# Side-chain replacements in a nanobody against a DUF86 protein

The target was a DUF86 domain-containing protein from Cyanophyceae.

Target sequence: MPSREFELRIQDMLTEIEVVEDTVKDLNFETFAQNQQALRVILYGLAVIGEAVAKTIDELETQDSNIPWRQIRGLRNMVIHEYFRVDLVLIWQTIQEDLPMLKESLLHIQNNLRDTK

Starting nanobody, numbered sequentially along the chain: QVQLQESGGGLVQAGGSLRLSCAASGRIFIGFVMGWFRKAPGKEREFVAAILWSNGSTYYADSVKGRFAFSRDNAKNTVYLQMNSLKPEDTAVYYCVADEEGSIDDLRAGRYNYWGQGTQVTVSS

This is the structural model for those sequences.
């Protein structure tokens, strides 16, 4: 049975994804690329997601084996070591394509946990 | 799960050039790191080069620096190792390697989650 801590980590990740989505909702790539404060918020959010995955990865892999959780955990290292030099096109692509897929998996996991209570 | 497939090895005379390719299957996230190791008969395996997916930064072993150039093609999930000025000492099986968590130090130490099958490079004297 997943722990209370696991459920809280799922919610933390969902919260950070929503913060990132809100930060970019009125931007396009060109305005994003010129917005240093938005980039800092986004990189922080990605690092928090990576850390939350690191803390819960064994259960996450049990709950959804199709998500590349190990690569998502790697976001933490990327932000710590590379964020000033990160390819902005790839950051934008991560936000537009990868975060929605991750959000759907986390919502599904969260709903399944509620259904088993 | 990521699978790695090397190509481009072969036989070349000293001073010649070869280009190795490594295609990654599956979803590649921004924090991914790819690299090359090589294993010659009677020698320990040796780090050759690494590239960060996040920004294209490259790192080389001293023995190949200035002769090899490592690059990526994000659209094809593929990396390329251009090997110029090849020497008989470059003869080895070259392995594409990868690490999910973006650690150059782990790649240099030979700690990586994914290995290719290897491609033979033979440099005749």
């Amino acid at each position: 049975m997943p722990s209370r801590e696991f459920e809280l980590r799922i919610q933390d990740m969902l919260t950070e994804i929503e913060v990132v989505e809100d930060t970019v909702k009125d931007l396009n790539f060109e305005t994003f690329a010129q917005n240093q404060q938005a980039l800092r918020v986004i990189l922080y959010g990605l690092a928090v997601i990576g850390e939350a995955v690191a803390k819960t990865i064994d259960e996450l892999e049990t709950q959804d084996s199709n998500i590349p959780w190990r690569q998502i955990r790697g976001l933490r290292n990327m932000v710590i070591h590379e964020y000033f030099r990160v390819d902005l096109v790839l950051i934008w692509q991560t936000i537009q394509e990868d975060l929605p897929m991750l959000k759907e998996s986390l919502l599904h996991i969260q709903n399944n946990l509620r259904d088993t209570k | 799960q990521v699978q790695l497939q090397e190509s481009g090895g072969g036989l070349v005379q000293a001073g010649g050039s070869l280009r190795l390719s490594c295609a990654a299957s599956g979803r590649i996230f921004i924090g991914f790191v790819m690299g090359w190791f090589r294993k010659a008969p009677g020698k320990e395996r040796e780090f050759v080069a690494a590239i960060l997916w996040s920004n294209g930064s490259t790192y080389y072993a001293d023995s190949v620096k200035g002769r090899f150039a490592f690059s990526r093609d994000n659209a094809k999930n593929t990396v390329y190792l251009q090997m110029n000025s090849l020497k008989p000492e470059d003869t080895a099986v070259y392995y594409c390697v990868a690490d999910e968590e973006g650690s150059i130090d782990d790649l240099r130490a030979g700690r990586y989650n994914y290995w290719g099958q290897g491609t033979q490079v033979t440099v005749s004297s």

Every structure and every effect on binding described here was predicted by computation, not measured.

## CDR1 and CDR2 at the target surface

The first variant carried F29V. In CDR1, the binder's Phe29 rested against target Pro68, Gln71, Ile72 and Asp98, with its backbone hydrogen-bonded to Gln71. Computed binding went down. The variant could not be placed reliably on the target, but valine was probably too short to fill this site.

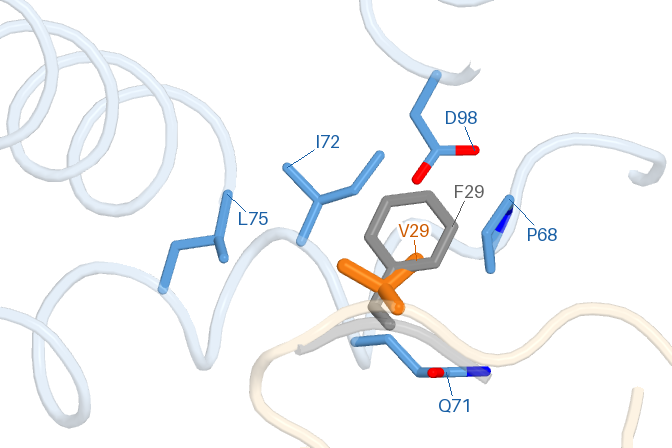
F29V beside target Pro68, Gln71, Ile72 and Asp98, with the old side chain gray, the new one orange and target residues blue. In every panel, a dashed line is a polar contact in that particular model; the description keeps to bonds found in a majority of the models.

S54D+N55Y altered CDR2, where the binder's Ser54 shared a backbone-to-backbone hydrogen bond with target Asp87, and Asn55 bonded to target Glu82. The pair scored below the starting design and gave no dependable pose. An aspartate near two target acids may have been repelled, although its effect was not isolated.

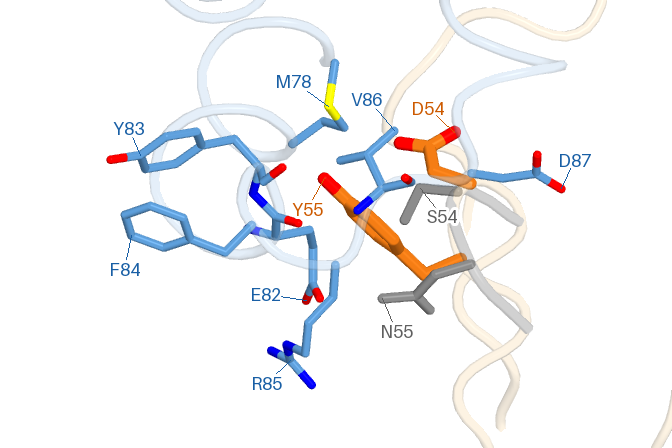
S54D+N55Y laid onto the earlier pose, near target Glu82, Arg85 and Asp87.

## Around target Arg70, Gln71 and Arg73

E101T replaced a CDR3 glutamate that formed a salt bridge with target Arg73, touched Gly74 and bonded through its backbone to Asn77. This variant was expected to be a weaker binder. Its placement was uncertain, and loss of the charge pair is a plausible cause.

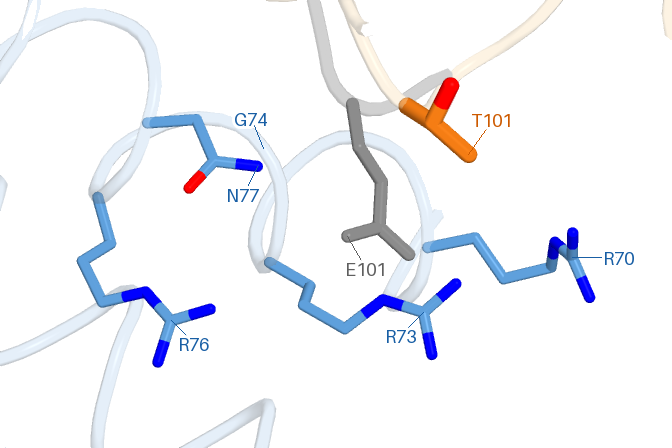
E101T near target Arg70, Arg73, Gly74 and Asn77.

F29M exchanged the binder's ring against target Pro68, Gln71, Ile72 and Asp98 for methionine. It scored above the start and became the working design. Met29 kept the backbone bond to Gln71 and touched Gln71, Ile72, Leu75 and Asp98. A long, flexible, nonpolar chain may fit this helical surface better than a rigid ring or a short, branched valine.

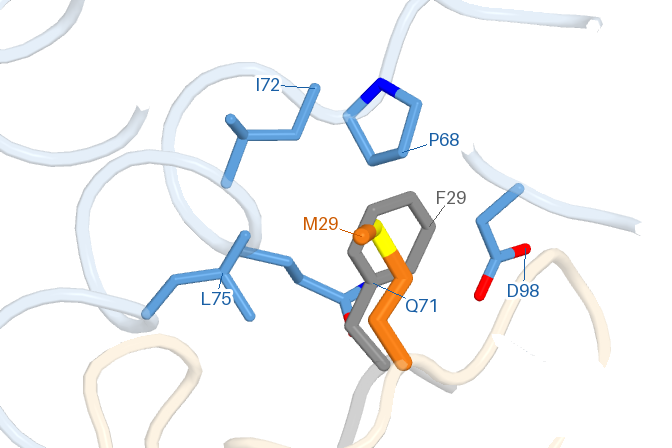
F29M among target Pro68, Gln71, Ile72, Leu75 and Asp98.

M29K+N113Q changed that methionine together with CDR3's Asn113, which only grazed target Arg70. Computed binding fell sharply, and no reliable pose emerged. Lysine is about as long as methionine, but burying its charge near target Ile72 and Leu75 would probably be costly. The glutamine may also have contributed.

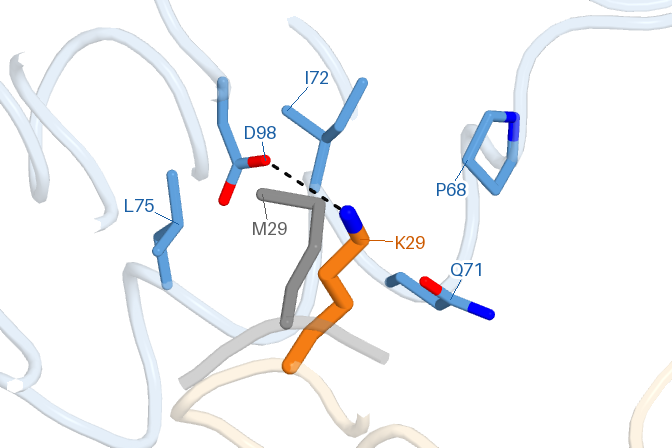
M29K near target Gln71, Ile72, Leu75 and Asp98.

In E100T, threonine took the place of a CDR3 glutamate that lay against target Arg70 and Gln71 and formed a salt bridge with the arginine. The variant scored below the working design. Thr100 touched both residues but made no salt bridge, suggesting that the charge mattered beyond simple contact.

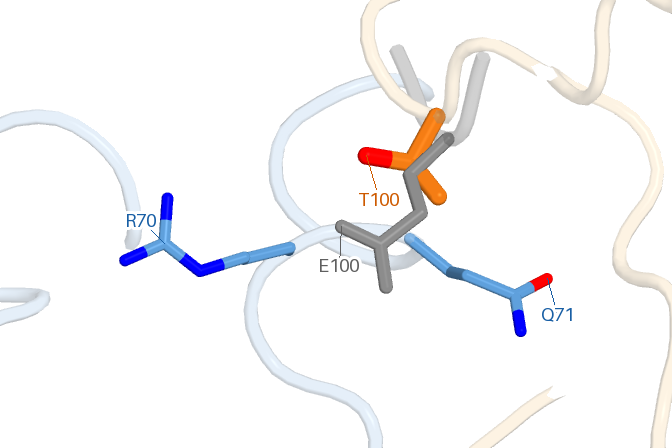
E100T beside target Arg70 and Gln71.

## CDR2 beside target Arg85

N55Y was then tried alone. In the working design, the binder's Asn55 hydrogen-bonded to the backbone of target Arg85. Computed binding dropped. Tyr55 lost that bond and spread over target Met78, Glu82, Arg85 and Val86, while the binder's Ile30 traded target Ile91 for Leu75 and Thr94. The ring seems to have shifted the fit, and its added contacts did not compensate.

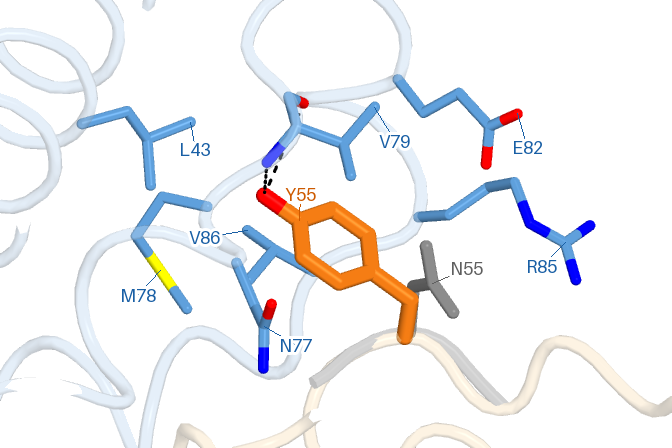
N55Y near target Met78, Glu82, Arg85 and Val86, with the old binder laid onto the new pose.

## The edges of the interface

I28Y enlarged a CDR1 residue that only brushed target Gln71. Computed binding stayed about level, and the replacement was not kept. Tyr28 lay against target Pro68, Gln71, Ile72 and Asp98, with hydrogen bonds to Gln71 and the Asp98 backbone. However, the binder's Met29 lost its hold on Gln71 and Ile72, so one residue apparently just took over its neighbor's role.

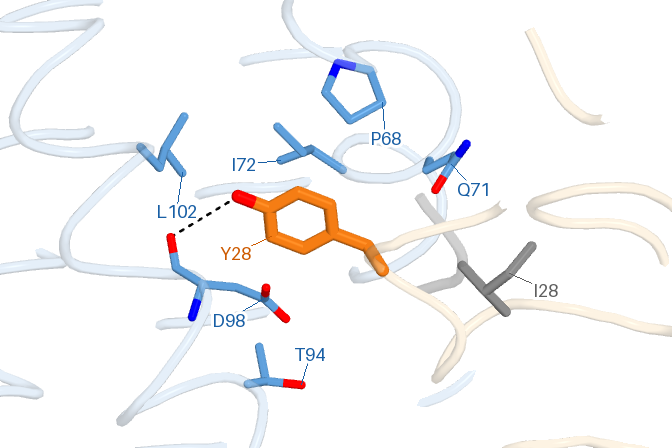
I28Y near target Pro68, Gln71, Ile72 and Asp98, with the old binder laid onto the new pose.

I28T+N113S put small polar residues at two binder positions that made only glancing contact, with target Gln71 and Arg70 respectively. It scored far below the working design. There was no trustworthy pose, and the slight original contacts do not explain so large a loss.

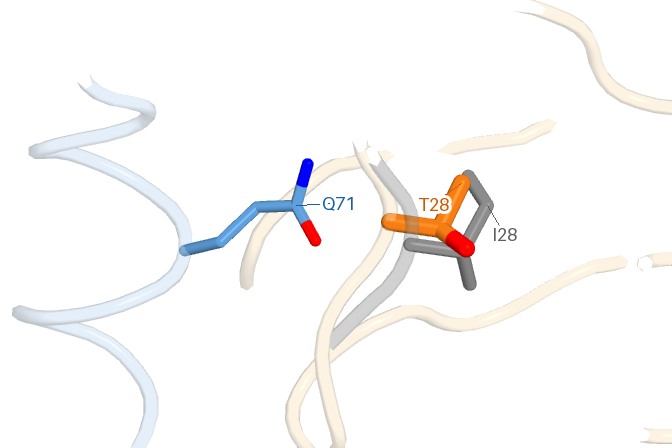
I28T beside target Gln71.

N55S+N113D replaced two binder asparagines, one bonded to the backbone of target Arg85 and the other just reaching target Arg70. Computed binding went up, and both replacements entered the working design. Ser55 hydrogen-bonded to target Glu82 and touched Arg85, while Asp113 formed a salt bridge with Arg70. The binder's Ser54 also gained contact with target Met78, and Glu101 with Arg70. Either the new charge pair or the compact hydrogen bond donor could account for the gain.

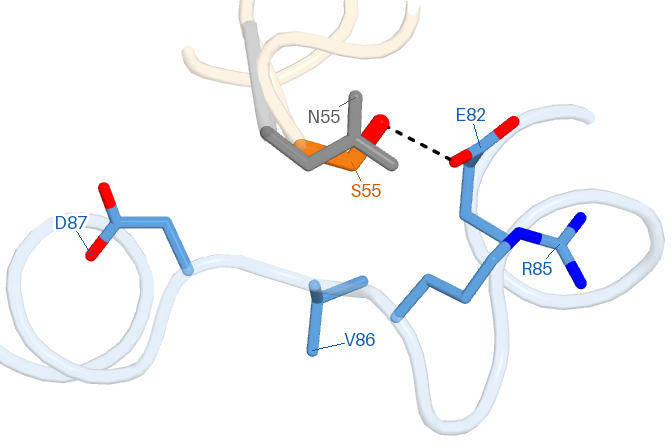
N55S near target Glu82, Arg85, Val86 and Asp87.

## CDR1 and its surroundings

M29G removed the binder side chain lying on target Gln71, Ile72 and Asp98. The result was expected to be a weaker binder than the working design. Gly29 scarcely reached Gln71, and the binder's Arg27 and Ser54 lost contact with target Met101 and Met78 respectively. As with valine, there was probably too little side chain to fill the site.

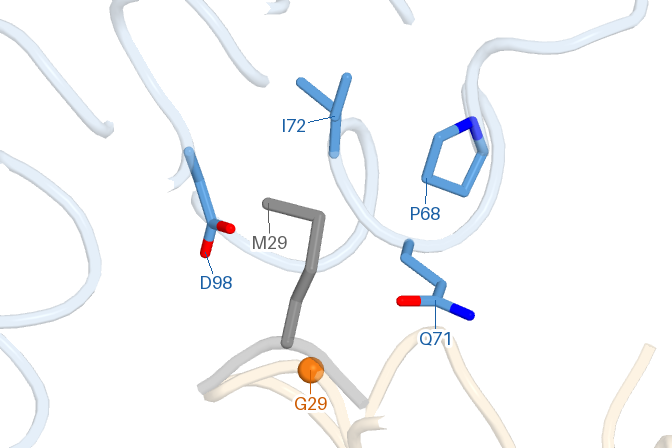
M29G beside target Pro68, Gln71, Ile72 and Asp98.

V33A+S103N changed one residue in CDR1 and one in CDR3, neither in consistent contact with the target. This variant scored above the working design and took its place. The new residues made no steady contact either, although the binder's Glu101 now touched target Gly74. The contacts offer little explanation, and an indirect effect on loop shape is only a possibility.

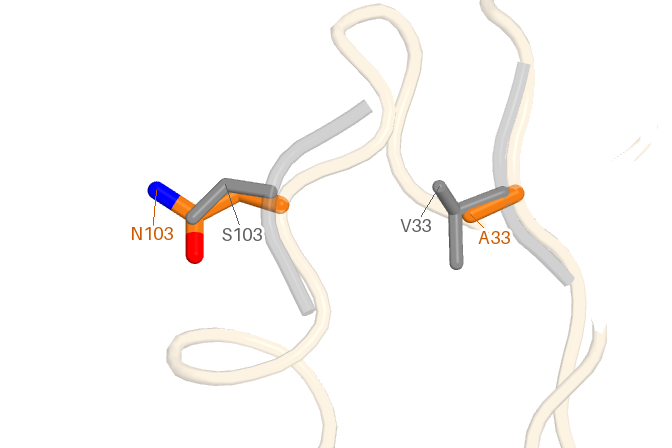
V33A+S103N, with no target residue close enough to be drawn.

G31D added an acidic side chain where the binder's glycine lightly touched target Met78. Computed binding went down steeply. Asp31 pressed against target Gln71, Gly74, Leu75 and Met78 and hydrogen-bonded to the backbone of Gly74 and Leu75. There may be little room against this helix, and those bonds probably could not repay the cost of burying a charge.

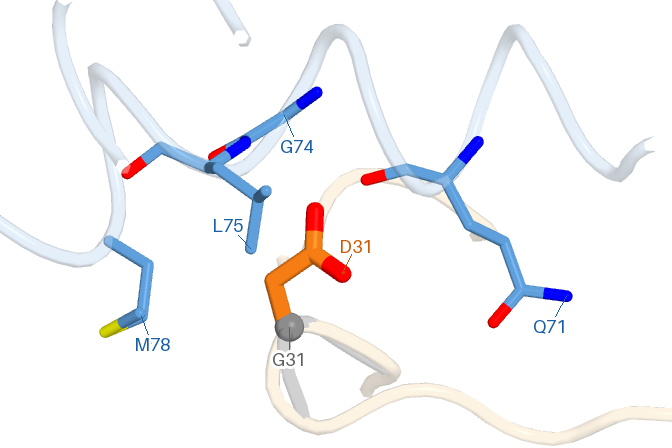
G31D against target Gln71, Gly74, Leu75 and Met78.

G31V+S54F altered the same glycine and the binder's Ser54, which touched target Met78 and shared a backbone bond with Asp87. It was expected to be a much weaker binder. Val31 found no steady partner. Phe54 kept the backbone bond and lay on target Met78, Leu90 and Ile91, while the binder's Ile30 lost Met78. The ring may have competed with Ile30, or valine may have distorted a loop that suits glycine.

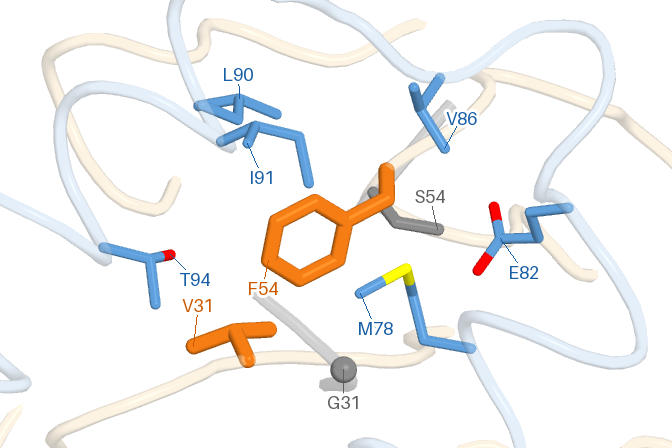
G31V+S54F near target Met78, Glu82, Leu90 and Ile91.

## The charge pairs of CDR3 and CDR1

E101W+D113R replaced two binder acids: Glu101, paired with target Arg70 and Arg73, and Asp113, paired with Arg70. The variant scored far below the working design. Trp101 instead contacted target Asn77 and His81, Arg113 brought a positive charge close to Arg70, and the binder's Glu100 lost its own bridge to that arginine. Disruption of this charge network is the likely reason, though the two replacements were not separated.

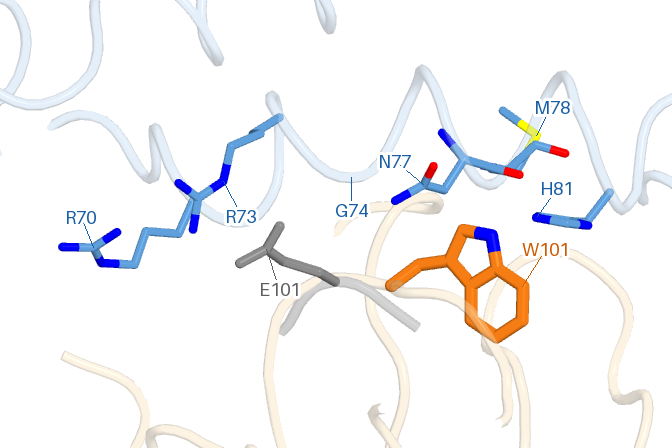
E101W near target Arg70, Arg73, Asn77 and His81.

R27T+G31F changed the glycine beside target Met78 along with the binder's Arg27, which touched target Pro68 and Met101, formed a salt bridge with Asp98 and bonded through its backbone to Gln71. Computed binding fell a long way. Thr27 retained only the backbone bond, and Phe31 lay against target Gln71, Gly74 and Leu75. The lost arginine contacts, crowding at position 31 or both could be responsible.

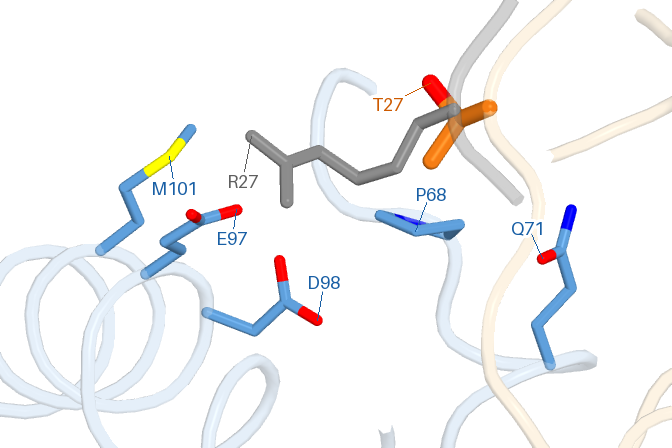
R27T near target Pro68, Gln71, Asp98 and Met101.

## The whole interface

The best design overall carried F29M+V33A+N55S+S103N+N113D. It scored far above the start, and its interface was predicted with moderate confidence.

Final sequence: QVQLQESGGGLVQAGGSLRLSCAASGRIMIGFAMGWFRKAPGKEREFVAAILWSSGSTYYADSVKGRFAFSRDNAKNTVYLQMNSLKPEDTAVYYCVADEEGNIDDLRAGRYDYWGQGTQVTVSS

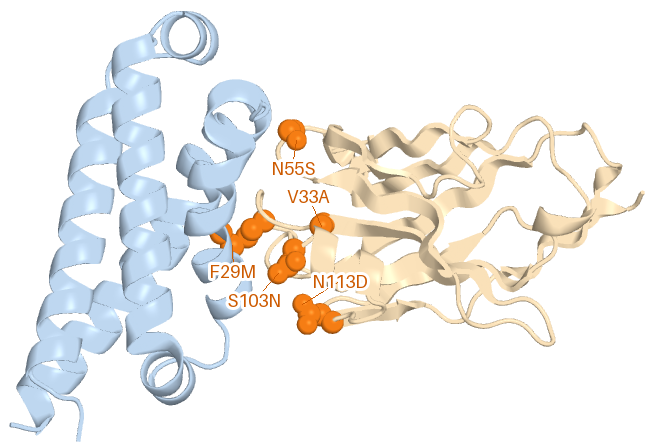
The final complex, with the target pale blue, the binder pale orange and the side chains that differ from the start as orange spheres.

In CDR1, the predictions favored a long, flexible, nonpolar residue at position 29, against target Gln71 and Ile72. The best design also kept Arg27 paired with target Asp98, Ile30 on the hydrophobic patch of target Met78, Leu90 and Ile91, and glycine at position 31. Every variant with a side chain at 31 scored far lower, although only aspartate was tried alone.

In CDR2, they favored small polar residues, with Ser54 bonded backbone to backbone with target Asp87 and Ser55 bonded to target Glu82. The binder's framework residues Arg72 and Asn74 also engaged Asp87 but were never varied. In CDR3, they favored acids at positions 100, 101 and 113, facing target Arg70 and Arg73.

The predictions argued against a short or positively charged residue at 29, aromatic bulk at 54 or 55, and removing or reversing the CDR3 charges, though some of that evidence came from paired replacements. Larger side chains often added contacts without raising computed binding, so each new contact has to be weighed against what it displaces.